The starting design is a 67-residue minibinder that lays a β-sheet against a largely helical surface of a bacterial GrpB domain, a predicted nucleotidyltransferase of the UPF0157 family.

Target: MVFMNYDEYSAKNHLLFSKLKVEIELVLPSAKVEHIGSSSILGAISKGDLDIFVGVDPGSFNRSLAAIQELDFRIKEDTLRTSDLCMLEHNTLSDVAIQLVSLGSEFDFFVSFRDALRQHPKLLHEYNSLKLDHSGSDVSTYRRAKSSFIAKVLQAHSKDKEQI

Starting design: MKIKDLKAGENVRLINKKTGKIKEATWVMQTRKGKVIFFFYDPHRGYMLLIYDNEEELKDVEIELIR

Co-folded model of the target and the binder:
Amino acid sequence: MVFMNYDEYSAKNHLLFSKLKVEIELVLPSAKVEHIGSSSILGAISKGDLDIFVGVDPGSFNRSLAAIQELDFRIKEDTLRTSDLCMLEHNTLSDVAIQLVSLGSEFDFFVSFRDALRQHPKLLHEYNSLKLDHSGSDVSTYRRAKSSFIAKVLQAHSKDKEQI
Amino acid sequence: MKIKDLKAGENVRLINKKTGKIKEATWVMQTRKGKVIFFFYDPHRGYMLLIYDNEEELKDVEIELIR
Repeated sequence: MVFMNYDEYSAKNHLLFSKLKVEIELVLPSAKVEHIGSSSILGAISKGDLDIFVGVDPGSFNRSLAAIQELDFRIKEDTLRTSDLCMLEHNTLSDVAIQLVSLGSEFDFFVSFRDALRQHPKLLHEYNSLKLDHSGSDVSTYRRAKSSFIAKVLQAHSKDKEQI
Repeated sequence: MKIKDLKAGENVRLINKKTGKIKEATWVMQTRKGKVIFFFYDPHRGYMLLIYDNEEELKDVEIELIR
């Protein structure tokens, strides 16, 4: 696993996001299309993956899923899939994924976490340091440290959501 | 121990007293509406929120700090 500094991936990543956002909005004009994940945060250390949040009304979920598959995406095997969440990956572009989400569901936290790190440079520094400090750690140790960090950020920087 | 004793980010074992099932989770918060939220990792599903509607739903769950 190779982490890159922000300048190494950001220009290409943002150009690609902008192109895909336009394509998604053409077939889903009411969707909330957001760049999420580490690569969406200025200054983040990242593998350079492009993660795209596509938020839709719950009543539109299945139709939206079909529309996205027509945009050269496929449902990602062996991942969580519910009536409120489906993960898709691009057929030909490596490391490009969509998180299709019913708005107002528990899966909105992807955006909340991103926004907290964008607004708080100390949190970003902590997150980057966490990745570097655990580059040699076993998966379980890294997973616990990451979960602890995310939980603290969400508690401190998320409003209560009545629908959760 | 009780959720009031937890600090955000603490890793715990949630032990179902009726089934013996154990789930590793991370304390997030209790909302103003009383919902109880943990952050949870599933090997097949990845990171998820684990949500109880209220504290009474934890009556059969024992909470044990990891570490």

All structures and changes in binding described here come from computation, and none has been checked by measurement. Binder A8, N11, T26, V28, M29, Y41 and Y47 lie along the target helix spanning R143 to Q155. Binder E24 forms a salt bridge with target R144, and the backbone of binder G9 hydrogen-bonds to target S148. Binder F39, M48 and L49 cover a hydrophobic patch that includes target L80, F109 and I150. Each round edits the template, the best binder so far.

Round 1 makes M29->S/L49->V. Binder M29, on strand 2, rests on target L154 and Q155, and binder L49, on strand 4, on target F109. Following these edits, the complex shows impaired predicted binding. The variant cannot be placed reliably on the target. Shortening both side chains probably removes nonpolar contact, although their effects cannot be separated.

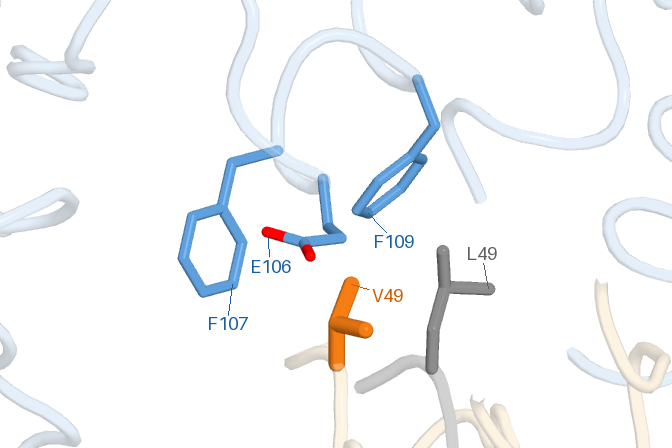
L49->V near target E106, F107 and F109, with the old side chain gray, the new one orange and target residues blue. Throughout, dashed lines are the polar contacts of just the one model drawn; the text goes by what most predictions agree on, which may be fewer bonds.

Round 2 makes R45->F at a loop position with no consistent target contact. Predicted affinity is roughly retained from the template. F45 lies against target D78, but an aromatic ring probably gains little beside a carboxylate. The edit is not kept.

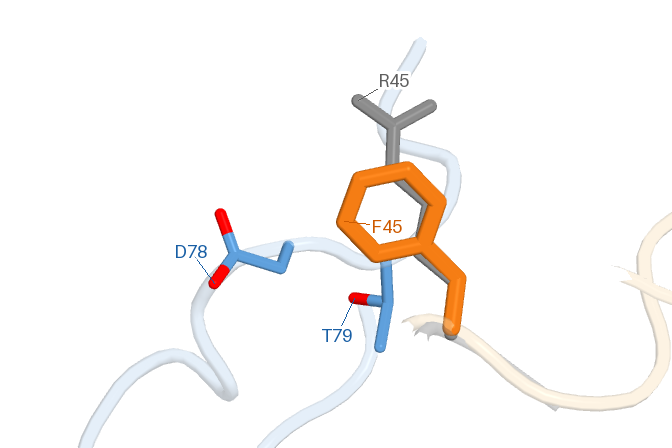
R45->F near target D78 and T79, with the old binder superposed on the new pose.

Round 3 makes A8->I in a loop where the alanine sits against target K152 and Q155. The variant is predicted to engage the target less strongly than the template does. No dependable binding mode emerges, which suggests that a branched side chain does not fit so close to the helix.

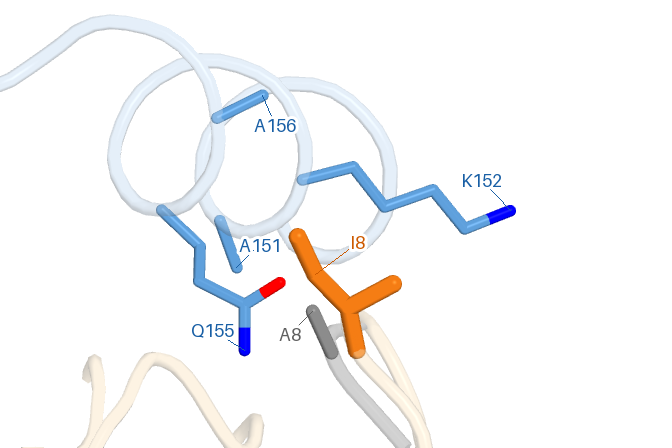
A8->I near target A151, K152, Q155 and A156, with the variant superposed on the earlier pose.

Round 4 makes K35->R on strand 3, where the lysine only grazes target I164. Following this edit, predicted binding is essentially unchanged. R35 forms salt bridges with target D84 and E106 and touches T82 and F107. Binder T31 also reaches target E106, while binder F39 leaves target F109. The gains and the loss may cancel, and the starting design remains the template.

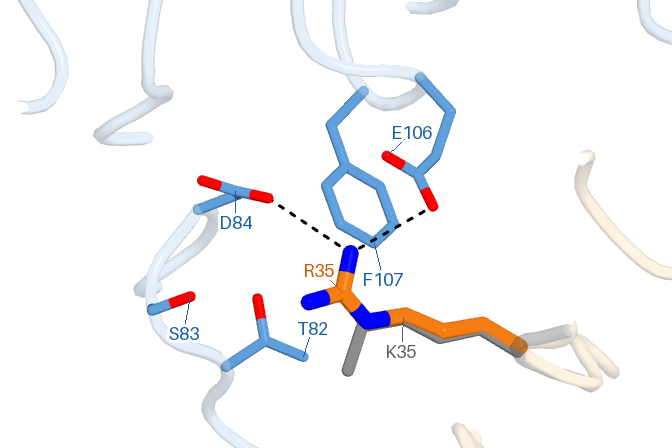
K35->R near target T82, D84, E106 and F107, with the old binder superposed on the new pose.

Round 5 makes R45->L/I51->N. The loop arginine has no stable partner, and I51, on strand 4, makes only marginal contact with target E106. Computed affinity improves over the template. L45 settles against target T79, L80 and M87, and N51 hydrogen-bonds to target E106. Binder H44 also gains target D78 and T79, and binder M48 gains target F107. Leucine plausibly suits the partly nonpolar patch and the amide suits the acid, but neither edit is tested alone. Both are carried forward.

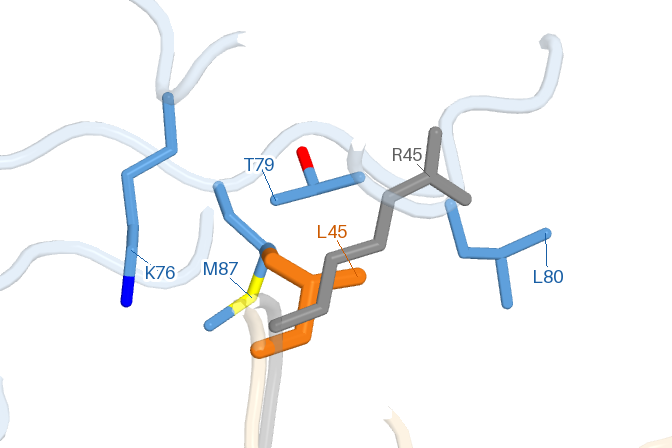
R45->L near target K76, T79, L80 and M87, with the old binder superposed on the new pose.

Round 6 makes Y47->E on strand 4. The tyrosine lies across target R143, K146 and S147 and hydrogen-bonds to the R143 backbone. The variant is expected to bind less strongly than the template. E47 touches target I150 and forms a salt bridge with K146, while binder N11 loses its hydrogen bond to the backbone of target R144. The ion pair may not repay the cost of partly burying a charge.

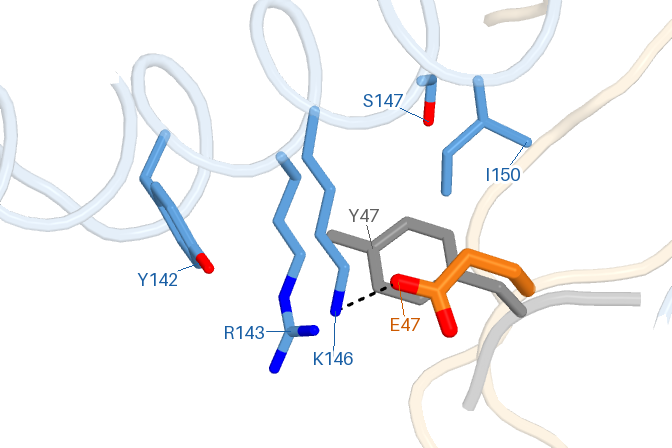
Y47->E near target R143, K146, S147 and I150.

Round 7 makes F39->W/N51->L. Binder F39, on strand 3, contacts target F109, S147 and I150, and binder N51 hydrogen-bonds to target E106. Following these edits, modelled binding is severely impaired. The variant has no well-defined position on the target. Tryptophan may overfill the centre of the interface, and a leucine side chain cannot hydrogen-bond, so either edit or both could be responsible.

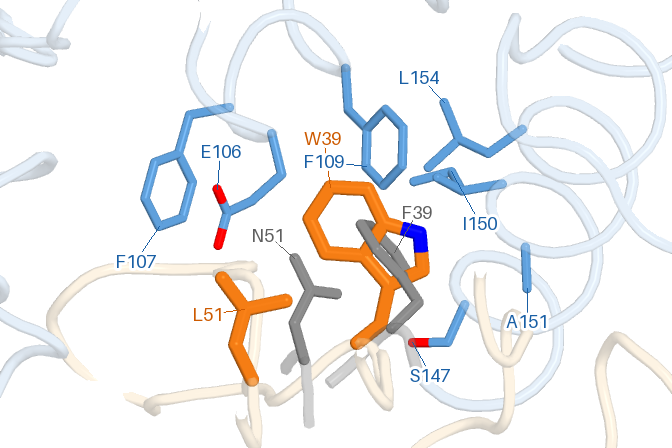
F39->W/N51->L near target E106, F109, S147 and I150.

Round 8 makes A8->D at the loop alanine beside target K152 and Q155. Predicted affinity falls far below that of the template. The complex cannot be modelled with confidence, even though the nearby lysine might seem to invite an acid. Together with A8->I, this suggests that the site needs a small side chain more than added charge or hydrophobicity.

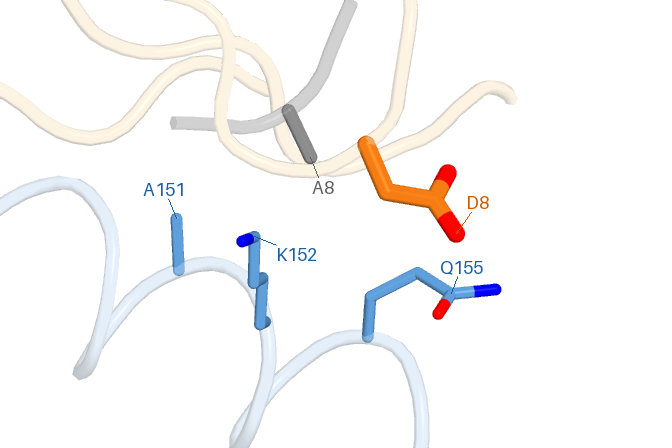
A8->D near target A151, K152 and Q155.

Round 9 makes F39->L, replacing the ring that rests on target F109, S147 and I150. The variant is predicted to engage the target more strongly than the template does. L39 keeps the same partners. Binder Y47 gains a hydrogen bond to target S147 and binder T31 reaches target D160, while binder H44 loses target T79. A smaller hydrophobic residue may let the sheet seat better against the helix, consistent with the result for the tryptophan-containing variant. The edit joins the template.

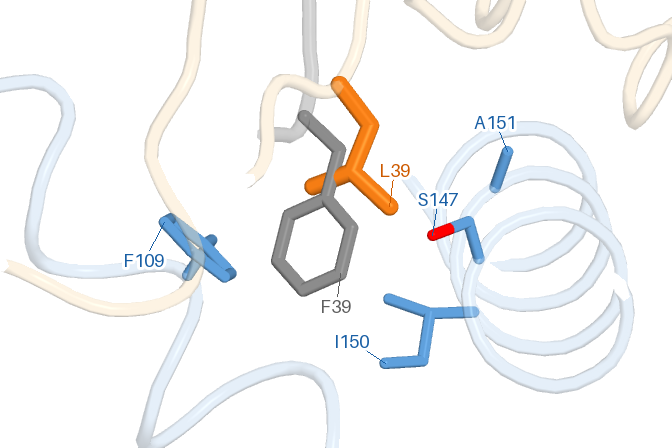
F39->L near target F109, S147, I150 and A151.

Round 10 makes Y47->P. The tyrosine now contacts target K146, S147 and I150, with hydrogen bonds to S147 and the R143 backbone. Following this edit, the complex shows greatly improved predicted binding. P47 keeps the packing without either hydrogen bond. Binder M29, T31 and K33 gain target I164, K161 and E162, respectively, while binder T26 loses target A151 and T31 loses target D160. A compact, uncharged ring may fit here better than tyrosine or glutamate, and may also stiffen the backbone next to the preceding loop. The edit is carried forward.

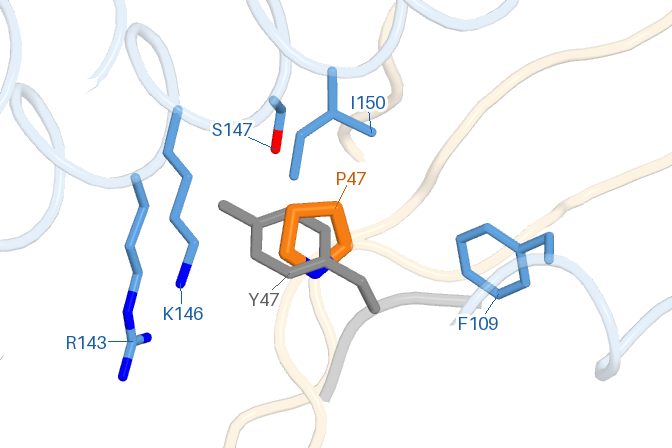
Y47->P near target R143, K146, S147 and I150.

Round 11 makes M29->F on strand 2, where methionine now touches target Q155, K161 and I164. Computed affinity is diminished relative to the template. F29 keeps target Q155 and K161 but not I164. Binder L45 and L49 gain contacts, whereas binder A8 and V28 lose some, and the backbone of binder R32 releases target E162. The rigid ring probably adapts less well than methionine to the target's C-terminal tail.

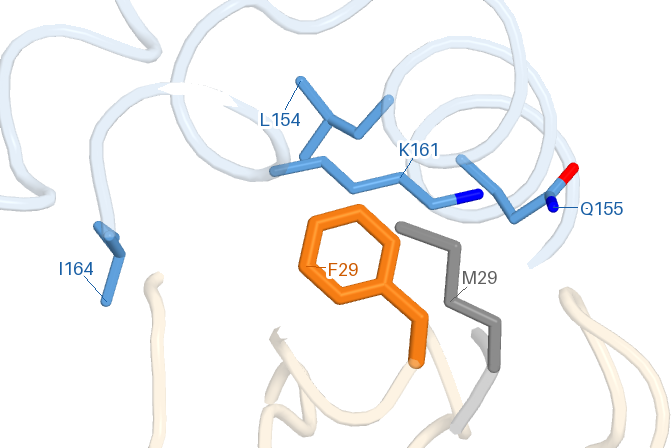
M29->F near target L154, Q155, K161 and I164.

Round 12 makes T31->H/H44->L. Binder T31, on strand 2, touches target K161 and hydrogen-bonds to E162, while H44, in a binder loop, meets target K76, D78, T79 and M87. The variant is predicted to bind far less strongly than the template. H31 keeps its neighbours but bonds to the target K161 backbone instead, and L44 retains only target T79. Binder K33 gains a salt bridge with target E162, but binder R32 and D42 lose their hydrogen bonds to target E162 and T79. Disturbance at both edges of the interface is a likely cause, and the share of each edit is unknown.

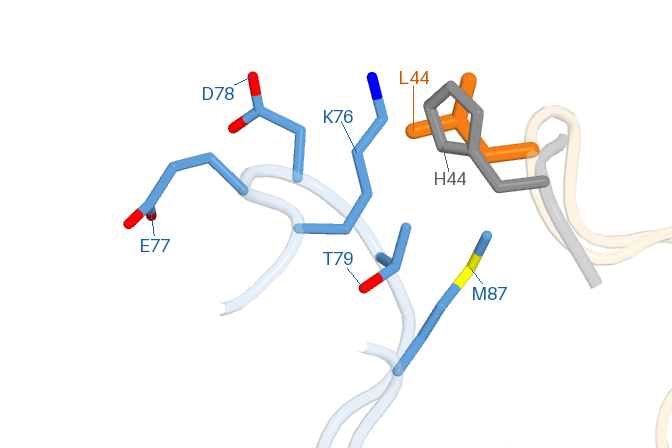
H44->L near target K76, D78, T79 and M87.

Round 13 makes L49->T on strand 4, where leucine spans target E106, F109 and I164. Following this edit, modelled binding is impaired. T49 reaches only target F109. Binder N51 gains contact with target E106, but binder M29, T31 and R32 lose contacts with the target's tail. The longer nonpolar leucine may help hold that tail against the sheet.

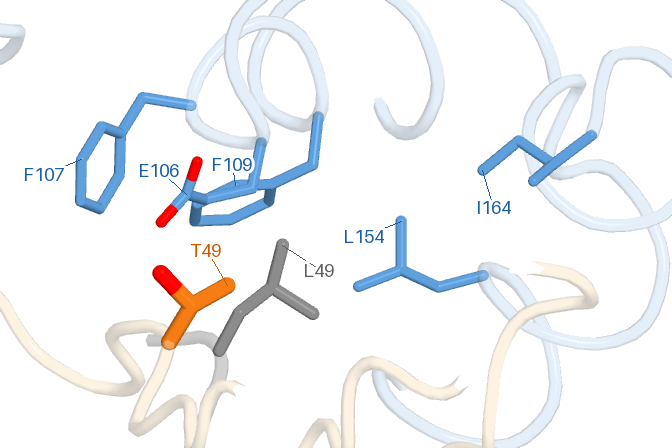
L49->T near target E106, F109 and I164.

Round 14 makes G9->L on strand 1, where the glycine backbone hydrogen-bonds to target S148. Predicted affinity drops sharply from that of the template. No reliable arrangement of the complex is found. The backbone's close approach to the helix probably leaves no room for leucine, or the binder may need a conformation that favors glycine.

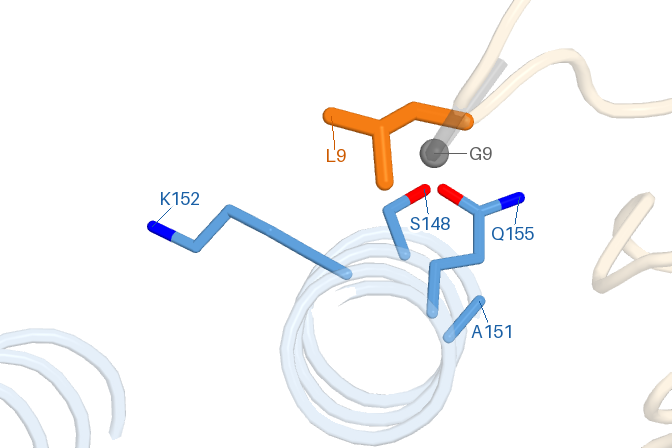
G9->L near target S148, A151, K152 and Q155.

Round 15 makes N11->W/V28->N. Binder N11, on strand 1, touches target R144 and hydrogen-bonds to its backbone, and binder V28, on strand 2, rests on target A151 and Q155. The variant is expected to engage the target much more weakly than the template does. Its placement is uncertain. Bulk at position 11 or polarity at position 28 could each spoil the fit along the helix, and the paired edit does not distinguish them.

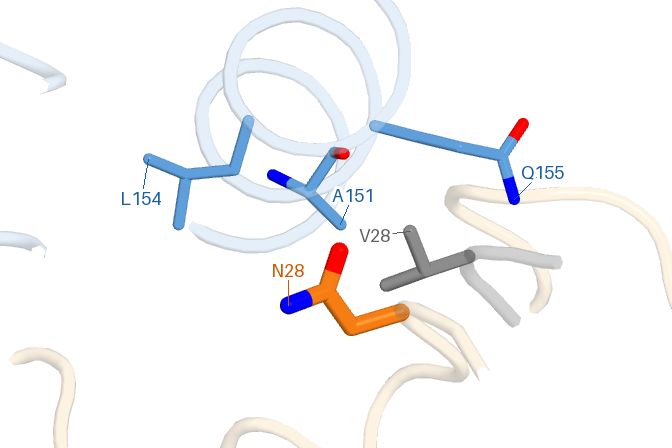
V28->N near target A151, L154 and Q155.

Round 16 makes W27->V on strand 2, where tryptophan only brushes target A151. Following this edit, the complex shows strongly impaired predicted binding. No trustworthy pose results, and the slight original contact does not explain the loss. The tryptophan may instead support the binder's own fold.

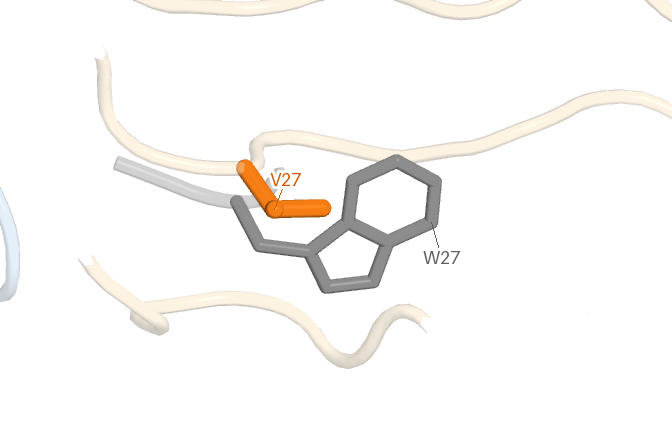
W27->V, with no target residue close enough to be drawn.

Round 17 makes L49->R, again replacing the leucine that contacts target E106, F109 and I164. Computed affinity is lower than the template's. R49 keeps target E106 and F109 and adds a salt bridge with D160, but gives up I164. Binder M29, T31 and R32 lose the same tail contacts as with threonine, suggesting that an ion pair cannot replace leucine's nonpolar fit.

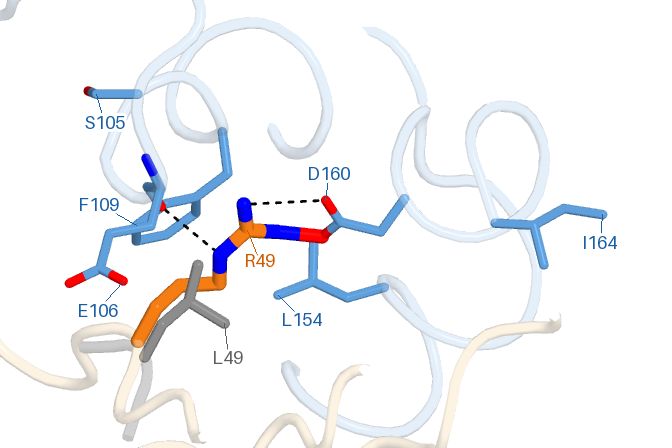
L49->R near target E106, F109, D160 and I164.

The best design is the template from round 10, which carries F39->L/R45->L/Y47->P/I51->N. It is predicted to bind far better than the starting design, and its interface is modelled with confidence.

Final design: MKIKDLKAGENVRLINKKTGKIKEATWVMQTRKGKVIFLFYDPHLGPMLLNYDNEEELKDVEIELIR

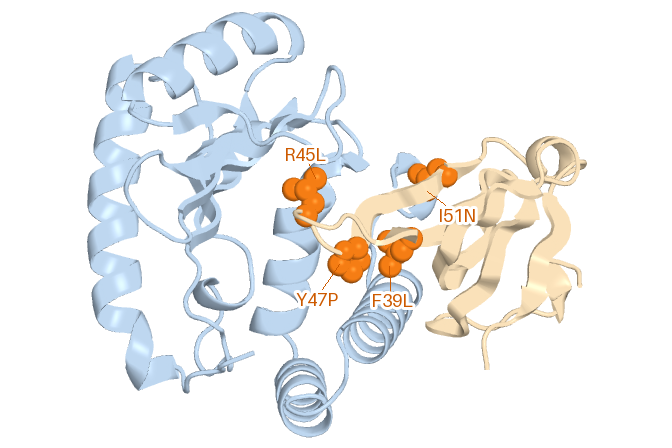
The final complex, with the target pale blue, the binder pale orange and the side chains that differ from the start as orange spheres.

Against this target, the predictions favor a hydrophobic centre built from side chains of modest size. Binder L39 and P47, the edits that each help when made alone, sit on the target helix around S147 and I150. Beside them, binder M48 covers target L80, F107, F109 and F110, and binder L49 links target F109 to I164. Along the helix, the favored binder keeps small residues at A8 and G9. It also retains nonpolar V28 against target A151 and polar N11 and E24 against target R144, although these are not tested individually.

At the edges, the predictions favor a mix of packing and hydrogen bonds. Flexible binder M29 meets the target's tail, binder T31, R32, K33 and K35 hydrogen-bond to target E162, and binder N51 now bonds to the backbone of target I164 rather than to E106. Binder D42, H44 and L45 hold the target surface around T79 and M87. The predictions argue against enlarging binder positions 8 and 9, putting phenylalanine at 29, shortening L49, or trading nonpolar packing at 47 or 49 for a salt bridge. They also favor keeping binder W27, despite how little of the target it touches.